The target is phosphoheptose isomerase from Bacteroidota.

Target sequence: MEGYKERLEALIQSKERLYRHLLSQENVNVFESAKDLVVQGLLNGQRVFFCGNGGSFAQAQHLAAELSGRFYMDRPPLAAICLGSSGSMFSAVSNDFGYEEAFAREIQALAQPMDILVVLTTSGLSPNILRAVKMAGEFGMQTLALTSKRATDLLRVAEVAYAVDSEDVARIQEMHLFFGHLLCAQVEAEIFAEPSEDVHGE

Starting nanobody, numbered sequentially along the chain: QVQLQESGGGLVQPGGSLRLSCAASGTDEILKLLGWYRQAPGKERELVASINVRRATMYAESVEGRFTISRDNVKNTLYLQMNSLKPEDTAMYYCRDYKYNSWGQGTQVTVSS

The two are predicted to dock like this:
């Protein structure tokens, strides 16, 4: 008797709770710090590197494109890249040094102190993500983590972290994209907004 | 709850120097990214300088070469050495911790001839 409709209702209520949790003082603080970190880095000539596995890799590509291409505004590109986008580099490094080293090695080749690493990981346990975060720290980069509450080690080491209060991978990724879209919108608005009018959707 | 306390502000003549301090309390963890901000009357708060736990730094263009940010990781204390001060440096100066988005109450710097 309880079937699809009641399952859908439960999922909708779960999403509603997660959206409202973004209004907590803790998450408002996280968002403000994340926005300022990215805005200030880009204005100072730093670059933003996005990183993730699987569905989180697709989201990393998506979010990097919102900055390097455009999002809501017609504006110049912003310095953002998704790690692992060169299949040649990624396959060669994975073959020669191990899959766990591929993102970290790309960071070593491209990044500079105060550049920003944005990691998207639902578990916070992927060895190649953790190796990338470690390399970023050694290079003097800043780490912004989009993750979940169970990622205790990543939450400890990241400069700023959004932790979704869920164990459901799909819901976590949906909240990561929501947060990431909001972040990209606020970043481009803050860098390029003209004072003469408010833009719809801020 | 991280609490931040600024000190060292005051009145100084153009060309003078001041050293600001910010002490962090309410935590035993080393705060990884810290910054100094300022807000002049009628203006928005702006970043002055930031420093991470590896002591990599970033400076606003208007202060580069004149201001030096530093930190003591053992004491969780942030410093700003301000040299060659100008009237346009007059502002309330705040320290910030990015992890918790914590701000101090501010310390006034006034540069006036």

All structures and changes in binding here were computed, not measured.

After T57P+Y100F, predicted affinity was far lower, and the model could not place the binder reliably. Thr57 in CDR2 had only grazed the target's Met114, and Tyr100 in CDR3 its Asn29. Such faint contacts explain little, though proline may have strained the backbone.

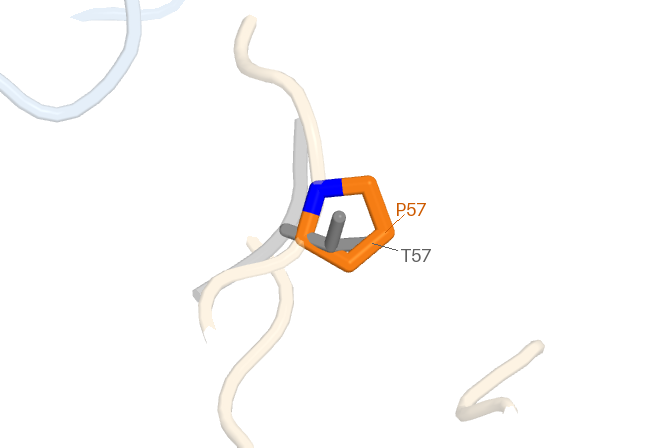
T57P on the earlier pose, with no target residue near enough to draw; close-ups show old side chains gray, new ones orange and target residues blue. In every panel, a dashed line is a polar contact in that particular model; a bond that most other predictions lack is treated as absent in the text.

The S50D+N101D variant was predicted to bind much more weakly than the starting design, with no dependable pose. Ser50 in CDR2 had brushed the target's Met114, while Asn101 in CDR3 had packed against and hydrogen-bonded to its Asn29. Two new negative charges may have suited this acid-rich surface poorly.

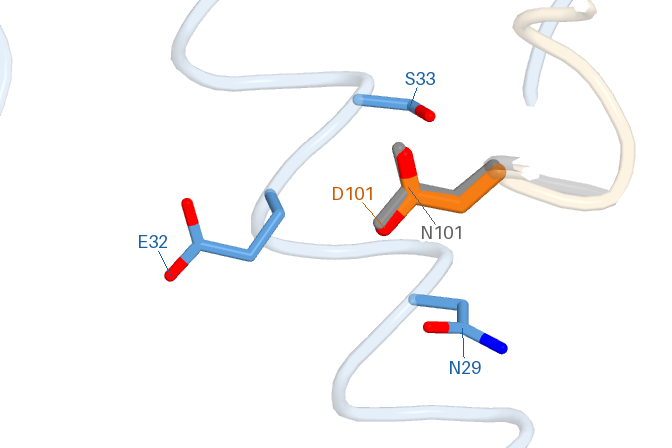
N101D on the earlier pose, beside target Asn29, Glu32 and Ser33.

With K32V+Y98S+K99Y in place, the binder fell far behind in the predictions, and its position became uncertain. Lys32 in CDR1 had rested on the target's Val157 and Glu159. In CDR3, Tyr98 had hydrogen-bonded to target Ser33 and Gln40, and Lys99 to the backbone of Leu155 and Arg156. Lysine suits the exposed carbonyls at a helix end, an interaction tyrosine would probably struggle to replace.

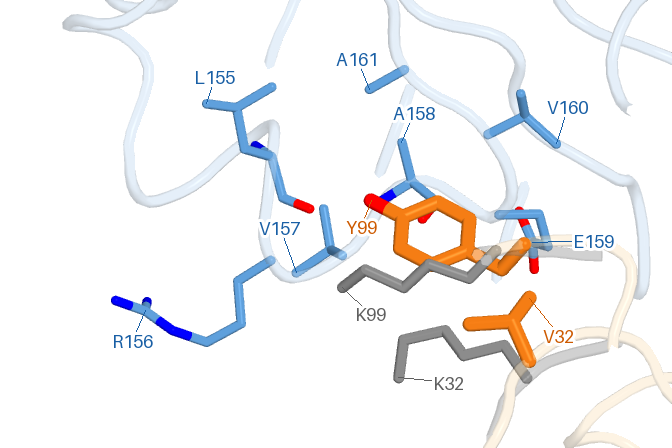
K99Y and K32V on the earlier pose, beside target residues Leu155 through Ala161.

L33F+R54T+Y59D left the nanobody a weaker predicted binder, without a trustworthy pose. Leu33 in CDR1 had packed against the target's Gln142. In CDR2, Arg54 had lain on target Gly140 and bonded to the backbone of Gly137, while Tyr59 skimmed Asn44. Threonine probably lacked arginine's reach, although any of the substitutions could have been responsible.

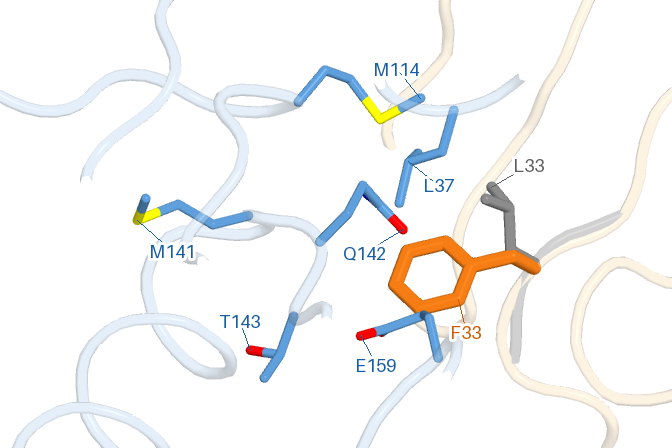
L33F on the earlier pose, near target Leu37, Met114, Gln142 and Glu159.

The S50F+N52Q+Y59N variant's affinity was estimated to be close to that of the starting design, which was kept. The pose, however, was different. Asn52 in CDR2 had packed on the target's Met114 and bonded to its Gly140 backbone; Gln52 instead bonded to the backbone of Pro77. The binder's Phe50 settled against target Pro76 and Phe192, natural partners for an aromatic ring, while its Asn59 made no lasting contact.

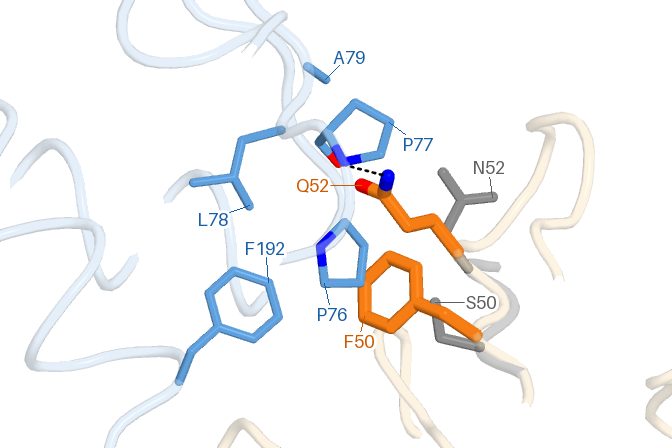
N52Q and S50F, with the old binder laid onto the new pose, near target Pro76, Pro77 and Phe192.

After A56P+R96L+Y98D, computed affinity dropped sharply and no clear pose emerged. Ala56 in CDR2 had sat against the target's Met114, and Arg96 in CDR3 had formed a salt bridge with its Asp36. Leucine cannot make that bridge, and replacing the binder's Tyr98 with aspartate may have added repulsion nearby.

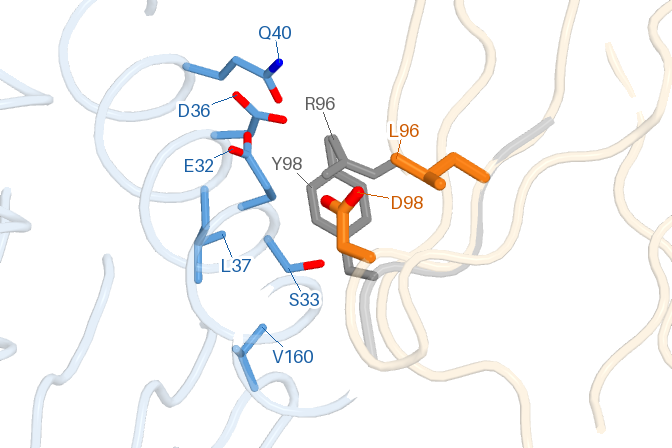
Y98D and R96L on the earlier pose, near target Ser33, Asp36 and Gln40.

The I30V+T57S+Y100L variant was predicted to be a much stronger binder and became the best design so far. The substituted residues offered little explanation: Val30 in CDR1, like isoleucine, made no steady contact, while Ser57 and Leu100 still only grazed the target's Met114 and Asn29. The binder's Lys99 did gain a hydrogen bond to the backbone of target Ala158, perhaps because its smaller neighbour let CDR3 settle differently.

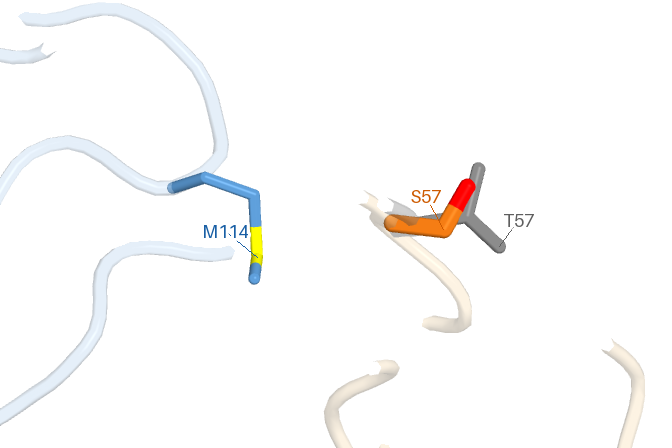
T57S beside target Met114.

With V53K+R55G in place, the binder was predicted to underperform the best design so far. Neither CDR2 position touched the target consistently before or after, so any cause was presumably indirect, such as glycine loosening the loop.

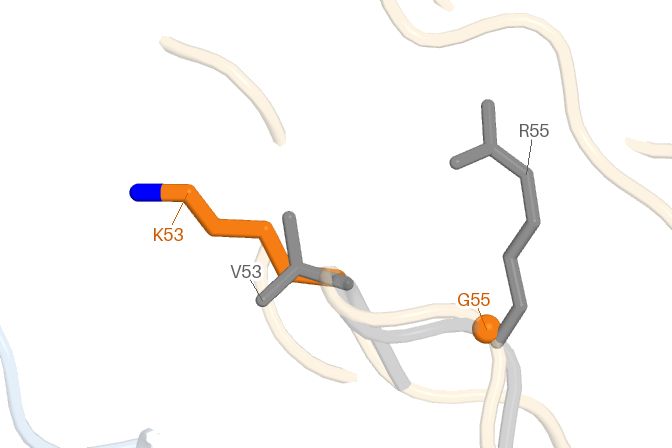
V53K and R55G, with no target residue near enough to draw.

N52Q+Y59P+Y98L left the nanobody a far weaker binder in the model, with an unresolved pose. Asn52 had fitted against the target's Met114 and Gly140, Tyr59 had brushed Asn44, and Tyr98 had packed on Ser33 and bonded to it through its own backbone. The longer glutamine may have overshot its backbone partner, or proline may have distorted the adjoining strand.

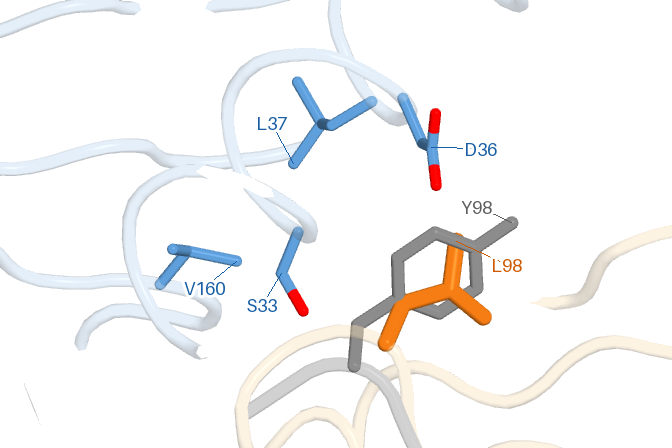
Y98L on the earlier pose, near target Ser33, Asp36, Leu37 and Val160.

The S50P+M58V+N101V variant's affinity was estimated to be far below that of the best design so far, and it found no convincing pose. Met58 in CDR2 had stretched across the target's Gln40, Gly41, Asn44 and Met114, a span probably beyond a short, branched valine. The binder's Val101 could not reproduce asparagine's side-chain bonding to target Asn29, and Pro50 replaced a serine that had scarcely met the target.

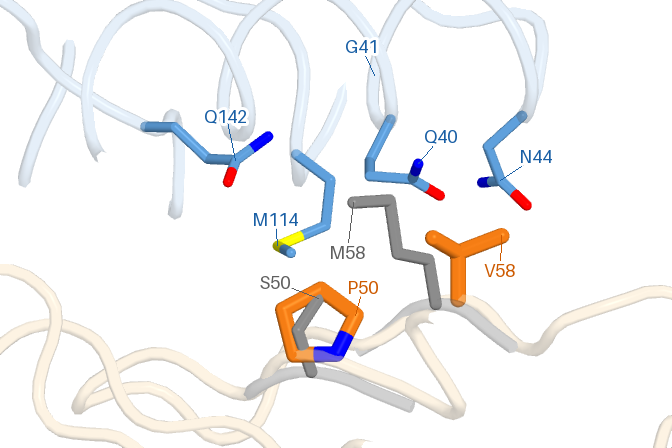
M58V and S50P on the earlier pose, near target Gln40, Asn44 and Met114.

After K32N+L33R+Y98S, predicted affinity was much lower and the pose was doubtful. The binder's Leu33 had nestled against target Leu37, Gln142 and Glu159, with Lys32 also on Glu159. Arginine may have been too long and polar for that spot, while the other substitutions removed a positive charge beside the glutamate and the ring resting on target Ser33.

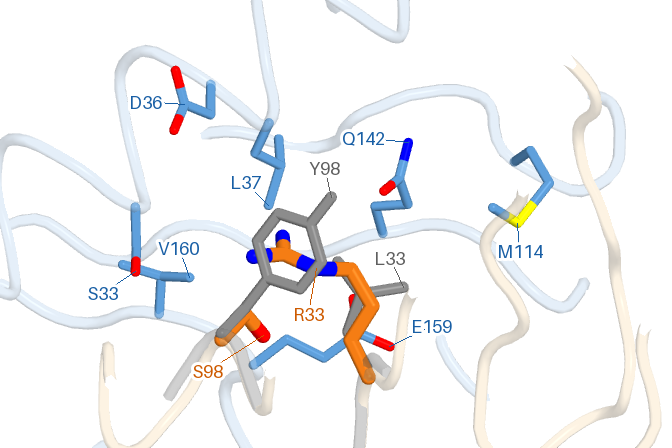
L33R and Y98S on the earlier pose, near target Ser33, Leu37, Gln142 and Glu159.

The V30I+S57T+L100R variant was computed to bind far more weakly than the best design so far. Contacts at the substituted positions stayed faint or absent, but the binder's Leu33 lost its packing on target Glu159, and Tyr98 its packing on Ser33. This was the starting sequence with arginine at position 100, so either the arginine or the two reversions could have been at fault.

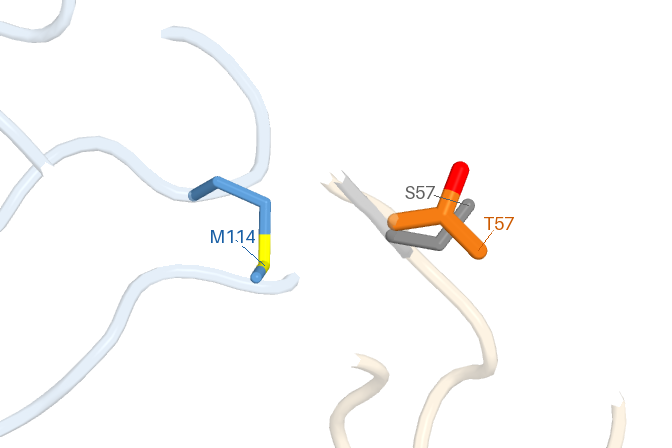
S57T beside target Met114.

With L33K+S57T+M58R in place, the binder underperformed by a wide predicted margin and could not be placed with confidence. Alongside the mild change at position 57, two hydrophobic residues became charged: Leu33, which had lain against the target's Leu37 and Gln142, and Met58, which had covered its Gln40 and Met114. Burying those charges was probably costly.

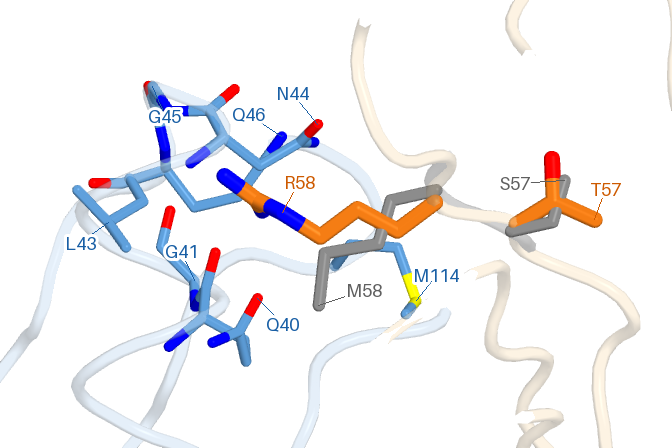
M58R and S57T on the earlier pose, near target Gln40, Asn44, Gln46 and Met114.

V53K+R54G left the nanobody a weaker predicted binder. Its position 53 stayed clear of the target, while Gly54 lost the packing that arginine had made on target Gly140. A glycine on the target exposes backbone that a long side chain can cover, which may explain part of the loss.

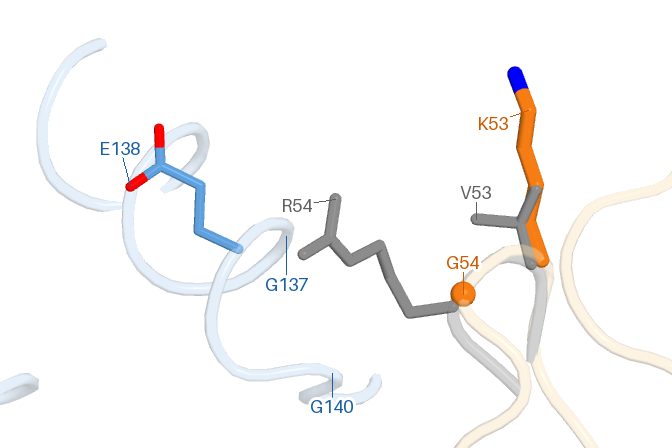
R54G and V53K near target Gly137, Glu138 and Gly140.

The A56V+S57G+R96Y variant's affinity was estimated to be much lower than that of the best design so far, with no reliable pose. Ala56 had fitted against the target's Pro113 and Met114, where valine may have been crowded, and Ser57 had grazed Met114. Like leucine earlier, tyrosine at binder position 96 could not supply the salt bridge to target Asp36.

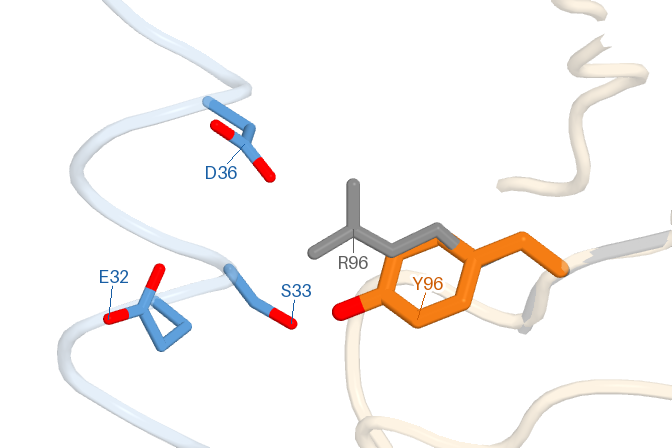
R96Y on the earlier pose, near target Glu32, Ser33 and Asp36.

After R54G+R55G, computed affinity was lower. The binder again lost its packing on target Gly140, and position 55 remained out of contact. Every pairing of V53K, R54G and R55G had now fared worse, and each put glycine into the loop, suggesting that flexibility here carried a cost.

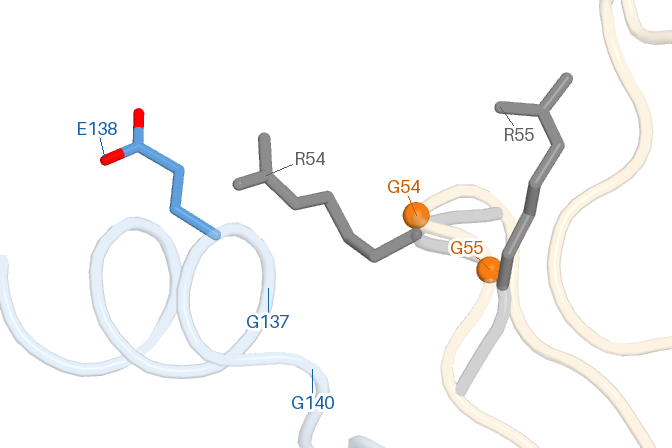
R54G and R55G near target Gly137, Glu138 and Gly140.

The V53I+S57T variant was predicted to be a stronger binder and became the best design so far. Its contacts did not explain the gain: Ile53 made no steady contact, Thr57 only brushed the target's Met114, and Met58 even lost its packing on target Gly41. The branched side chains may have steadied CDR2. Evidently Ser57 was not required to keep the earlier improvement.

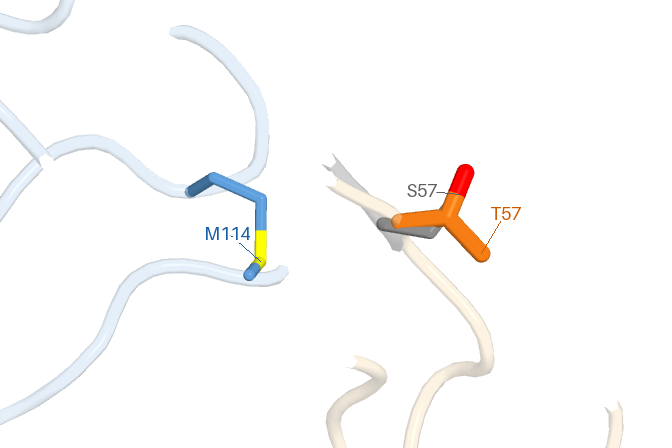
S57T beside target Met114.

With M58R+Y98F in place, the binder was predicted to fall far short of the best design so far. Arg58 still packed on the target's Asn44 and gained a hydrogen bond to Gln46, but gave up methionine's contacts with Gln40 and Met114. Phe98 kept its backbone bond to target Ser33 but no longer packed on it. Although the binder's Asn52 also gained a bond to target Gln142, the new polar contacts apparently did not repay the lost packing.

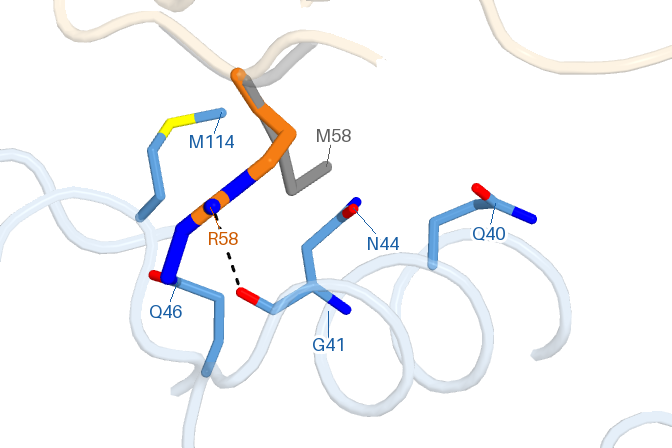
M58R near target Gln40, Asn44, Gln46 and Met114.

The best design overall carried I30V+V53I+Y100L. It was predicted to bind far better than the starting nanobody, with moderate confidence in its modelled interface.

Final sequence: QVQLQESGGGLVQPGGSLRLSCAASGTDEVLKLLGWYRQAPGKERELVASINIRRATMYAESVEGRFTISRDNVKNTLYLQMNSLKPEDTAMYYCRDYKLNSWGQGTQVTVSS

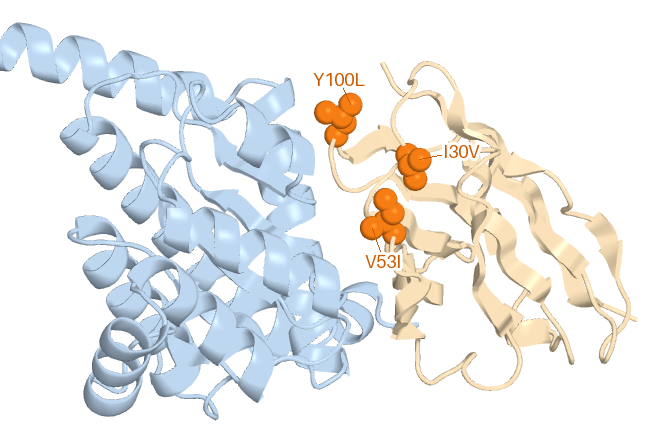
The final complex, with the target pale blue, the binder pale orange and side chains that differ from the start as orange spheres.

For this target, the predictions favored a mix of positive charge and uncharged packing. In CDR3, that meant Arg96 pairing with the target's Asp36, Lys99 bonding to the backbone of Leu155, Arg156 and Ala158, Tyr98 resting on Ser33, and Asn101 bonding to Asn29. In CDR1, Lys32 and Leu33 covered target Val157, Glu159 and Gln142, while framework Leu47 met Gln40. In CDR2, a flexible Met58, a small Ala56 and a short, polar Asn52 gathered around target Met114, and the long Arg54 reached Glu138 and Gly140.

The predictions disfavored variants that put charge at binder positions 33 or 58, removed Arg96 or Tyr98, or introduced aspartate, proline or glycine in and around the binding loops. Substitutions always came in groups, so these preferences are inferences. The predicted gains came from keeping the main contact residues and making modest, uncharged changes at their edges.